User: Here is the target, a DUF1579 domain-containing protein from Alphaproteobacteria: MQSATQAFEKLKSLTGTWRGSSPYGKDIRLTYEVTGNDSALIERYRHYWHGKLMDEEMVTLYHLSGEDLVLTHYCTLGNQPKMRAMLDVADDVIFEYVGASNLTHPDALKMTGVAFHFIDEDRITQTWKWDGEKKYVRPENRSDDFDDIPDSGEGVDTFTLTRVRE
And the starting nanobody, numbered sequentially: QVQLQESGGGLVQPGGSLRLSCIASGRTDILDTMGWFRQVPGKERTFVSGIALYKGSTYYVNSVKGRFTISRDRAKNTVYLQMNSLKPEDTAVYYCAASRIYSNKLYWGQGTQVTVSS

Predicted complex (target, then binder):
């Protein structure tokens, strides 16, 4: 068990720059900064392909709301999932989905969870979950092939982030 | 799961043109970027060109800027690399690559050989 304040302090400890990379893969860079008169933590996500910065950024804002720790994620998918921390775990900070803005349908593809596992001061893992059906992509972008492809359901990715010291 | 299939490689004279295609299938709706890498035997794969699938921004390594053009056809989940003014140093295996949002992994195709012979 932990309080929302304790969980938020763990997230605030992430302040700075973090990198998740593989040799030929996407080189992810996350930055964390306290803002809003110390009331919120902003996460900015950018990525590189083999040294070239790709012009895409996602934002996640974390803050306390009463006895809850909550987030809003501003996604490349064009929707804004909202999540609440599960406080019945002691060491990890784990968020569950509570809804989203700008879904074209309740079953549309969206991010549905994020979890932080703290390894030490300089290493964490981050796990993102998503769920939804491919066929609920915007109608003007849908092809006839979407109806015939069994490509739906939940997915998850986990990656290690290492603090960049400067 | 995402699967990538390249086509369009071949043998061409210096100054010639080729158009590579990469068709993505499977869970293509969570992809945020697609692009092309190339590899000369004995060396690591190097970035050639990329396209952001939501914004449409395009990116090129300096050695191909002005000669290569990346584009996409959303209806076919296909990305193209138009290669003009080809030079012998463009000879390589060209790989299509794609990435998902919030992942540091790439999906790769099997590669297609481009040979520019003098």
Where is the site?

Model: It spans target strands bearing K26, Y45, H47, W49, M58, H73, W128 and D157, and loops bearing K52, M54, D55, L77, M111 and W130. Every structure and binding effect here is computed, with no experimental measurements.

User: Round 1 substitutes L to V at position 53, which has no steady contact, and R to L at position 100. R100, in CDR3, touches target W130, salt-bridges D157 and bonds to K26 through its backbone. Is binding up, down or flat?

Model: Sharply down, by prediction, with no reliable pose. Leucine cannot pair with target D157, which may contribute.

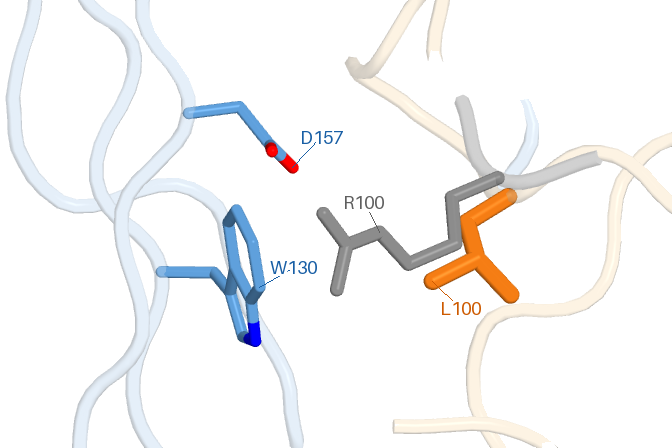
R to L at position 100 on the earlier pose, near target W130 and D157, with the old side chain gray, the new orange and target residues blue. In every panel, a dashed line is a polar contact in that particular model; only those that persist from model to model count as bonds in the text.

User: Round 2 makes D to E at position 32 and S to T at position 103. Both old residues graze target K26 and Y45. Does the variant lose affinity?

Model: Yes, a large loss is predicted. E32 salt-bridges target K26 and hydrogen-bonds Y45, and T103 meets K26 and D157, while binder R100 leaves W130. These mostly added contacts don't explain the drop.

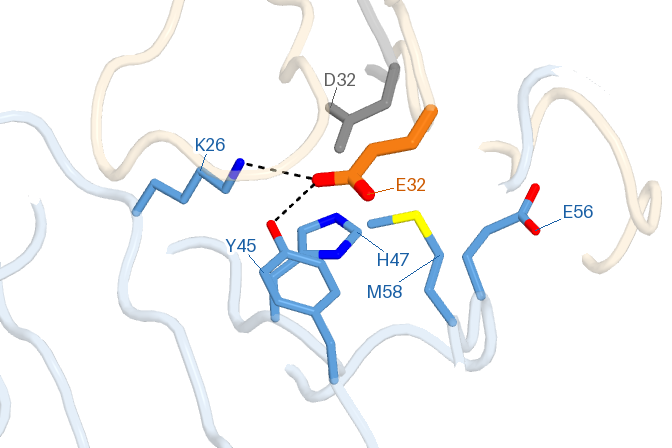
D to E at position 32, near target K26, Y45 and H47.

User: Round 3 pairs D to E at position 32 with Y to F at position 102. D32 skims target K26, Y45 and H47; Y102 bonds to E43 and nestles among Y45, M58, H73, M111, W128 and F159. Is binding gained or reduced?

Model: Greatly reduced, in the model. E32 again pairs with target K26, but F102 keeps only M111 and W128. Looser pocket packing may hurt, though E32 is common to both recent losses.

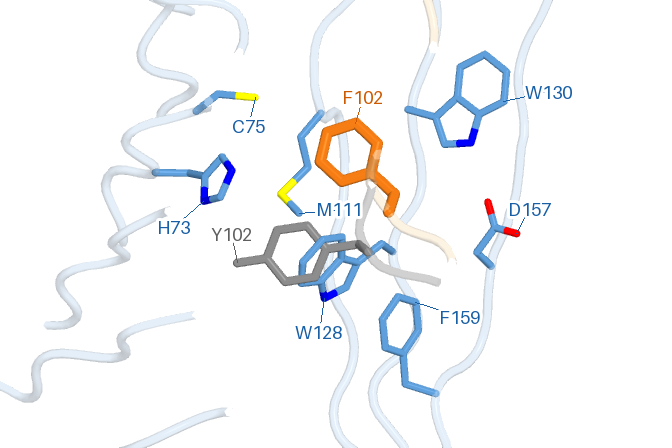
Y to F at position 102, near target H73, M111 and W128.

User: Round 4 makes T to G at position 28, which lacks steady contacts, and G to F at position 50, which brushes target M54. Favourable or unfavourable?

Model: Strongly unfavourable, as computed, and no dependable pose emerges. Contacts say little here; phenylalanine may simply not fit where glycine sat.

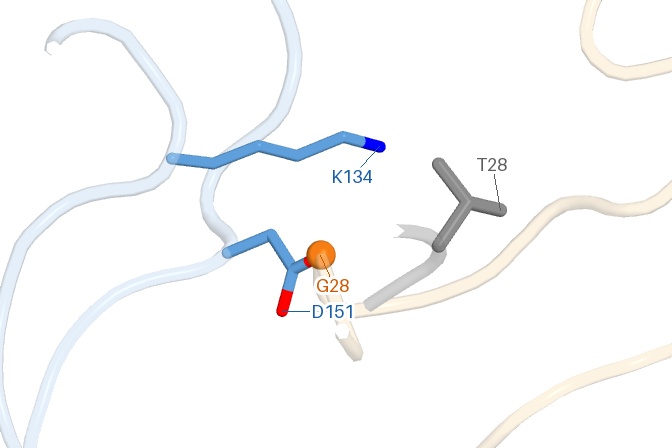
T to G at position 28 on the earlier pose, near target K134 and D151.

User: Round 5 makes T to Q at position 58 and Y to L at position 59, in CDR2. T58 has no lasting contact; Y59 lies against target M54 and D55, bonding to D55's backbone. What happens to the strength of the complex?

Model: It is predicted to strengthen, so this becomes the working design. L59 settles against target W49 and K52, and Q58 grazes K52. Leucine may suit the indole ring and lysine's hydrocarbon stem, though either substitution could be responsible.

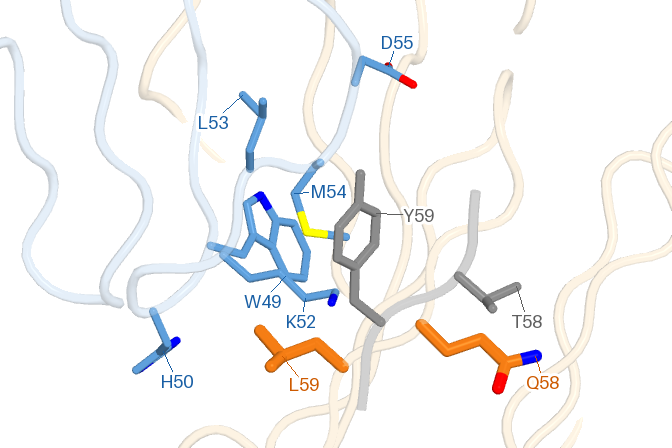
Y to L at position 59 and T to Q at position 58, near target W49, K52 and M54.

User: Round 6 makes D to T at position 32 and K to H at position 105. D32 now rests on target H47, and K105 salt-bridges D157. Is binding preserved, improved or reduced?

Model: Much reduced, by prediction, and the pose shifts. T32 only skims target E56 and T76, and H105 skims K26. A mostly neutral histidine is probably a poor partner for D157.

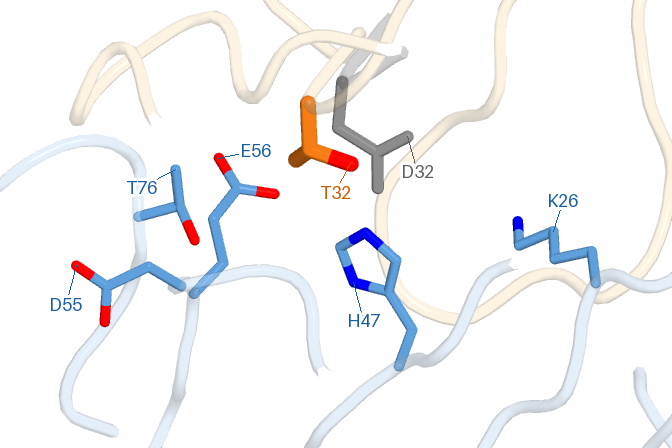
D to T at position 32, near target H47, E56 and T76.

User: Round 7 makes L to G at position 59 and S to L at position 103. L59 touches target W49 and K52; S103 now hydrogen-bonds K26 and D157. Up, down or flat?

Model: Far down, as modelled, without a trustworthy pose. Glycine gives up packing and leucine lacks serine's hydroxyl; either could matter.

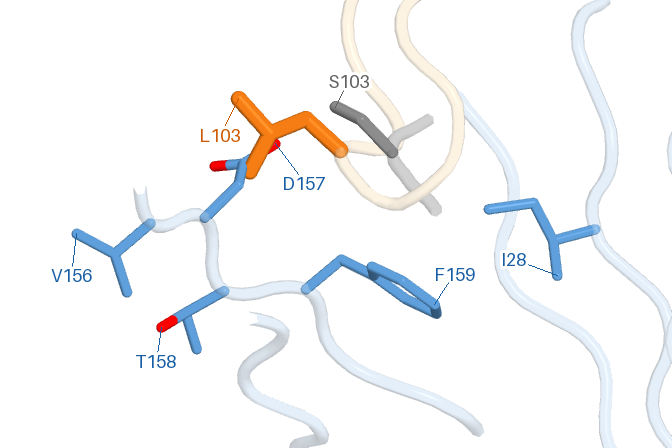
S to L at position 103 on the earlier pose, near target I28, D157 and F159.

User: Round 8 makes D to L at position 29, which touches target L109, and S to R at position 103, bonded to K26 and D157. Is affinity lost?

Model: Yes, heavily, by prediction, and no pose is convincing. Arginine might seem suited to target D157, but there may be room for only a small side chain.

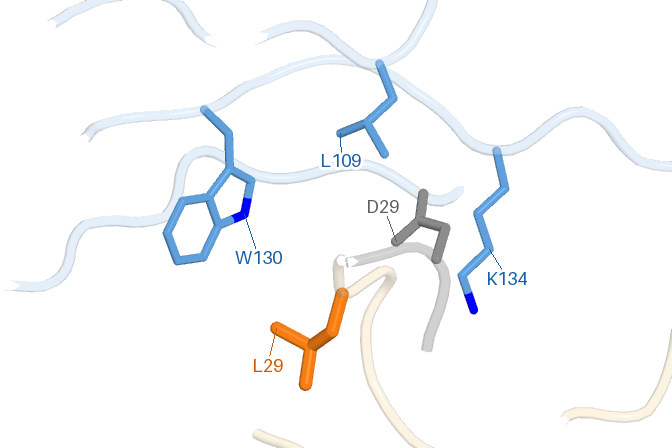
D to L at position 29 on the earlier pose, near target L109 and W130.

User: Round 9 makes R to K at position 27 and Y to M at position 102. R27 bonds to the backbone of target G132 and G153; Y102 fills its pocket, now bonding to Y45 and H73. Is binding gained or reduced?

Model: A gain is predicted, and both substitutions join the working design. M102 keeps the backbone bond to target Y45 and packs among Y45, M58, M111 and W128. K27 merely brushes L109 and W130, while binder D32 gains a bond to H47. Flexible methionine may adapt well to the pocket, though its effect isn't isolated.

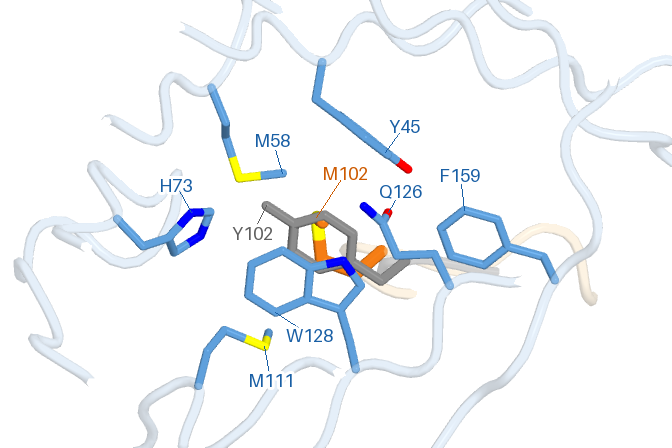
Y to M at position 102, near target Y45, M58, M111 and W128.

User: Round 10 makes Y to R at position 54, which leans on target T76, and M to H at position 102, in that same pocket. Favourable or unfavourable?

Model: Favourable, as computed, and the working design takes both. R54 salt-bridges target D55 and bonds to T76's backbone. H102 retains methionine's contacts and adds hydrogen bonds to H73 and W128. Each plausibly helps by giving polar target groups a partner.

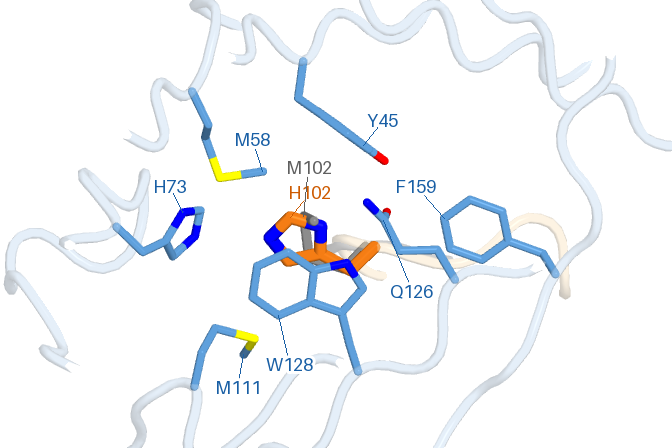
M to H at position 102, near target Y45, H73 and W128.

User: Round 11 makes R to G at position 54 and R to G at position 100. These arginines pair with target D55 and D157, respectively. What does that do to the complex?

Model: It weakens it, in the model. G54 hardly reaches target D55, G100 keeps just its backbone bond to K26, and binder K105 loses its bond to T158. The missing salt bridges are a likely cause.

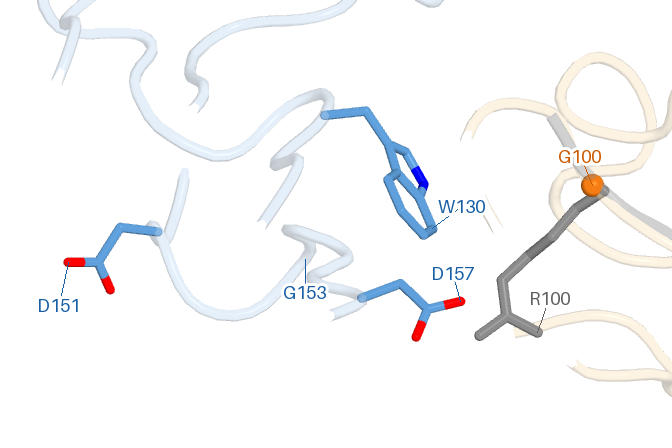
R to G at position 100, near target W130 and D157.

User: Round 12 makes S to L at position 99 and I to V at position 101. S99 bonds to target K26 and touches W49; I101 contacts M58, L77 and M111. Is binding preserved, improved or reduced?

Model: Sharply reduced, by prediction. L99 still touches target K26 and W49 but loses the hydrogen bond, the shorter V101 misses L77, and binder R54 loses its salt bridge. Both serine's hydroxyl and isoleucine's reach may count.

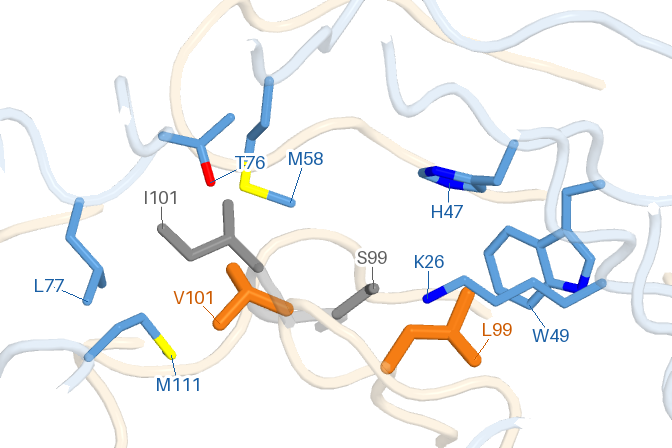
I to V at position 101 and S to L at position 99, near target K26, W49 and L77.

User: Round 13 makes H to S at position 102 and N to G at position 104. H102 occupies the pocket by target W128; N104 touches F159 and bonds to S21's backbone. Up, down or flat?

Model: Steeply down, as computed, with no credible pose. Serine is probably too small for the pocket, and glycine removes asparagine's bonding group.

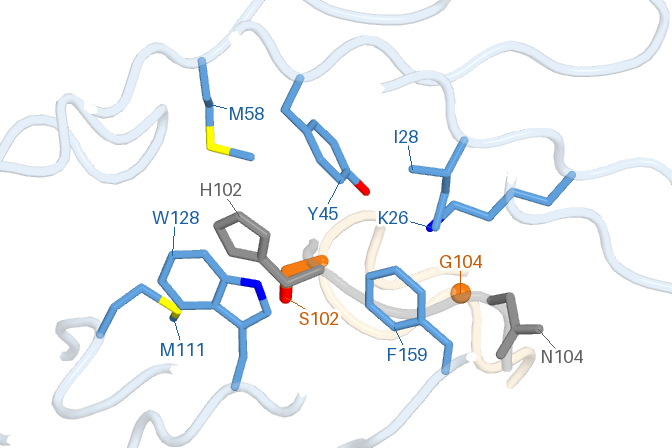
H to S at position 102 and N to G at position 104 on the earlier pose, near target Y45, W128 and F159.

User: Round 14 makes L to E at position 59, which touches target W49, K52 and M54, and R to Q at position 100, paired with D157. Does it lose affinity?

Model: Yes, a loss is expected. E59 only grazes target K52, Q100 retains just the backbone bond to K26, and binder K105 again loses T158. This suggests that 59 needs hydrophobic packing and 100 a positive charge.

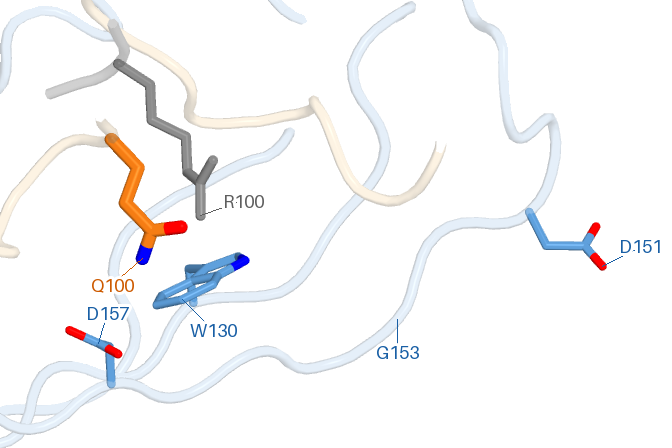
R to Q at position 100, near target W130 and D157.

User: Round 15 makes D to R at position 32, beside target H47, and R to S at position 54, which holds D55 and T76. Is binding gained or reduced?

Model: Greatly reduced, by prediction, and the pose is unresolved. Serine cannot salt-bridge target D55, and R32 may crowd H47 or repel K26.

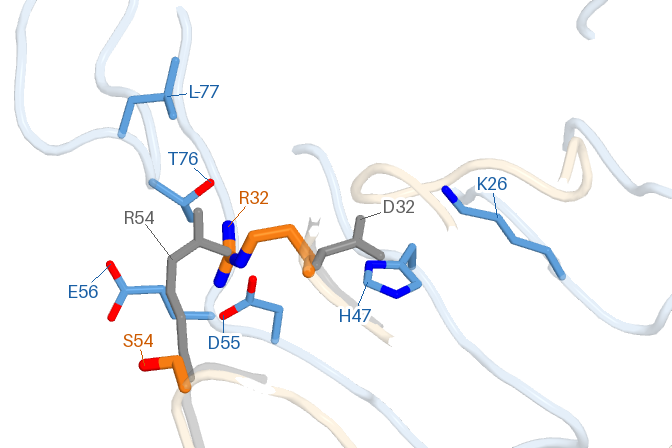
D to R at position 32 and R to S at position 54 on the earlier pose, near target K26, H47 and D55.

User: Round 16 makes D to W at position 29, now just brushing target L77 and L109, and R to I at position 100, D157's partner. Favourable or unfavourable?

Model: Very unfavourable, as modelled, with no reliable pose. Glycine and glutamine variants at 100 kept a pose, so the lost charge probably isn't the whole story; hydrophobic bulk at either position may add to it.

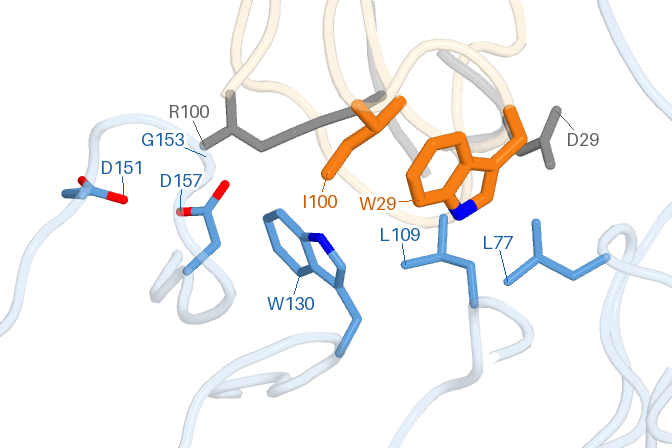
D to W at position 29 and R to I at position 100 on the earlier pose, near target L109, W130 and D157.

User: Round 17 makes D to T at position 32, against target H47, and I to T at position 101, against M58, L77 and M111. What happens to the complex's strength?

Model: It is predicted to fall greatly, leaving no dependable pose. Threonine likely suits that greasy patch poorly, though every variant replacing D32 also fares badly.

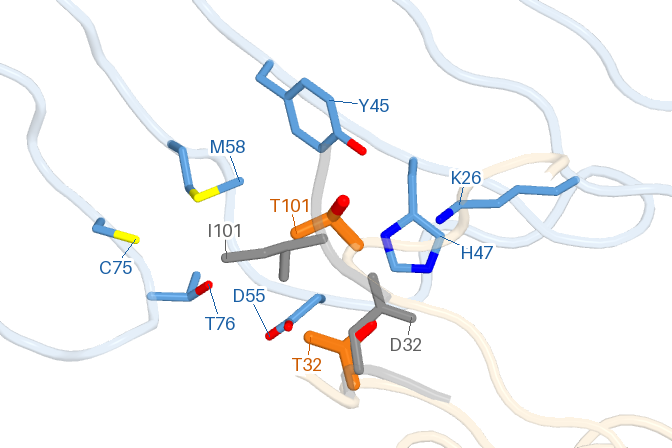
I to T at position 101 and D to T at position 32 on the earlier pose, near target H47 and M58.

User: Which design is best overall?

Model: The round 10 design, carrying K27, R54, Q58, L59 and H102. Its modelled interface is confident, and its predicted binding is far better than the start's: QVQLQESGGGLVQPGGSLRLSCIASGKTDILDTMGWFRQVPGKERTFVSGIALRKGSQLYVNSVKGRFTISRDRAKNTVYLQMNSLKPEDTAVYYCAASRIHSNKLYWGQGTQVTVSS

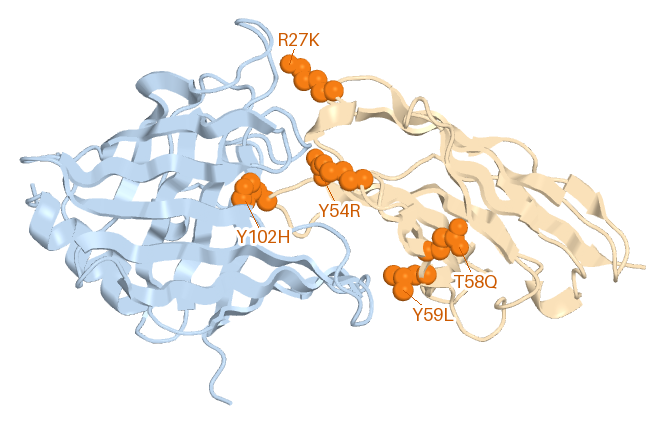
The whole final complex, target pale blue and binder pale orange, with side chains that differ from the start as orange spheres.

User: What does this target want from a binder?

Model: The predictions favour a CDR3 that fills the target's Y45, M58, M111 and W128 pocket from position 102, ideally with histidine bonding to H73 and W128. Beside it, they favour isoleucine at 101 and small, polar serines at 99 and 103 for target K26 and D157.

They also favour positive side chains facing the target's acids, R100 and K105 at D157 and R54 at D55. Hydrophobic L59 and framework F37 cover target W49, while D32 sits against H47.

They disfavour replacing D32, adding bulk at 29, 99 or 103, removing those positive charges, and shrinking 101 or cutting 102 down to serine. Since substitutions come in pairs, each single-position preference remains an inference.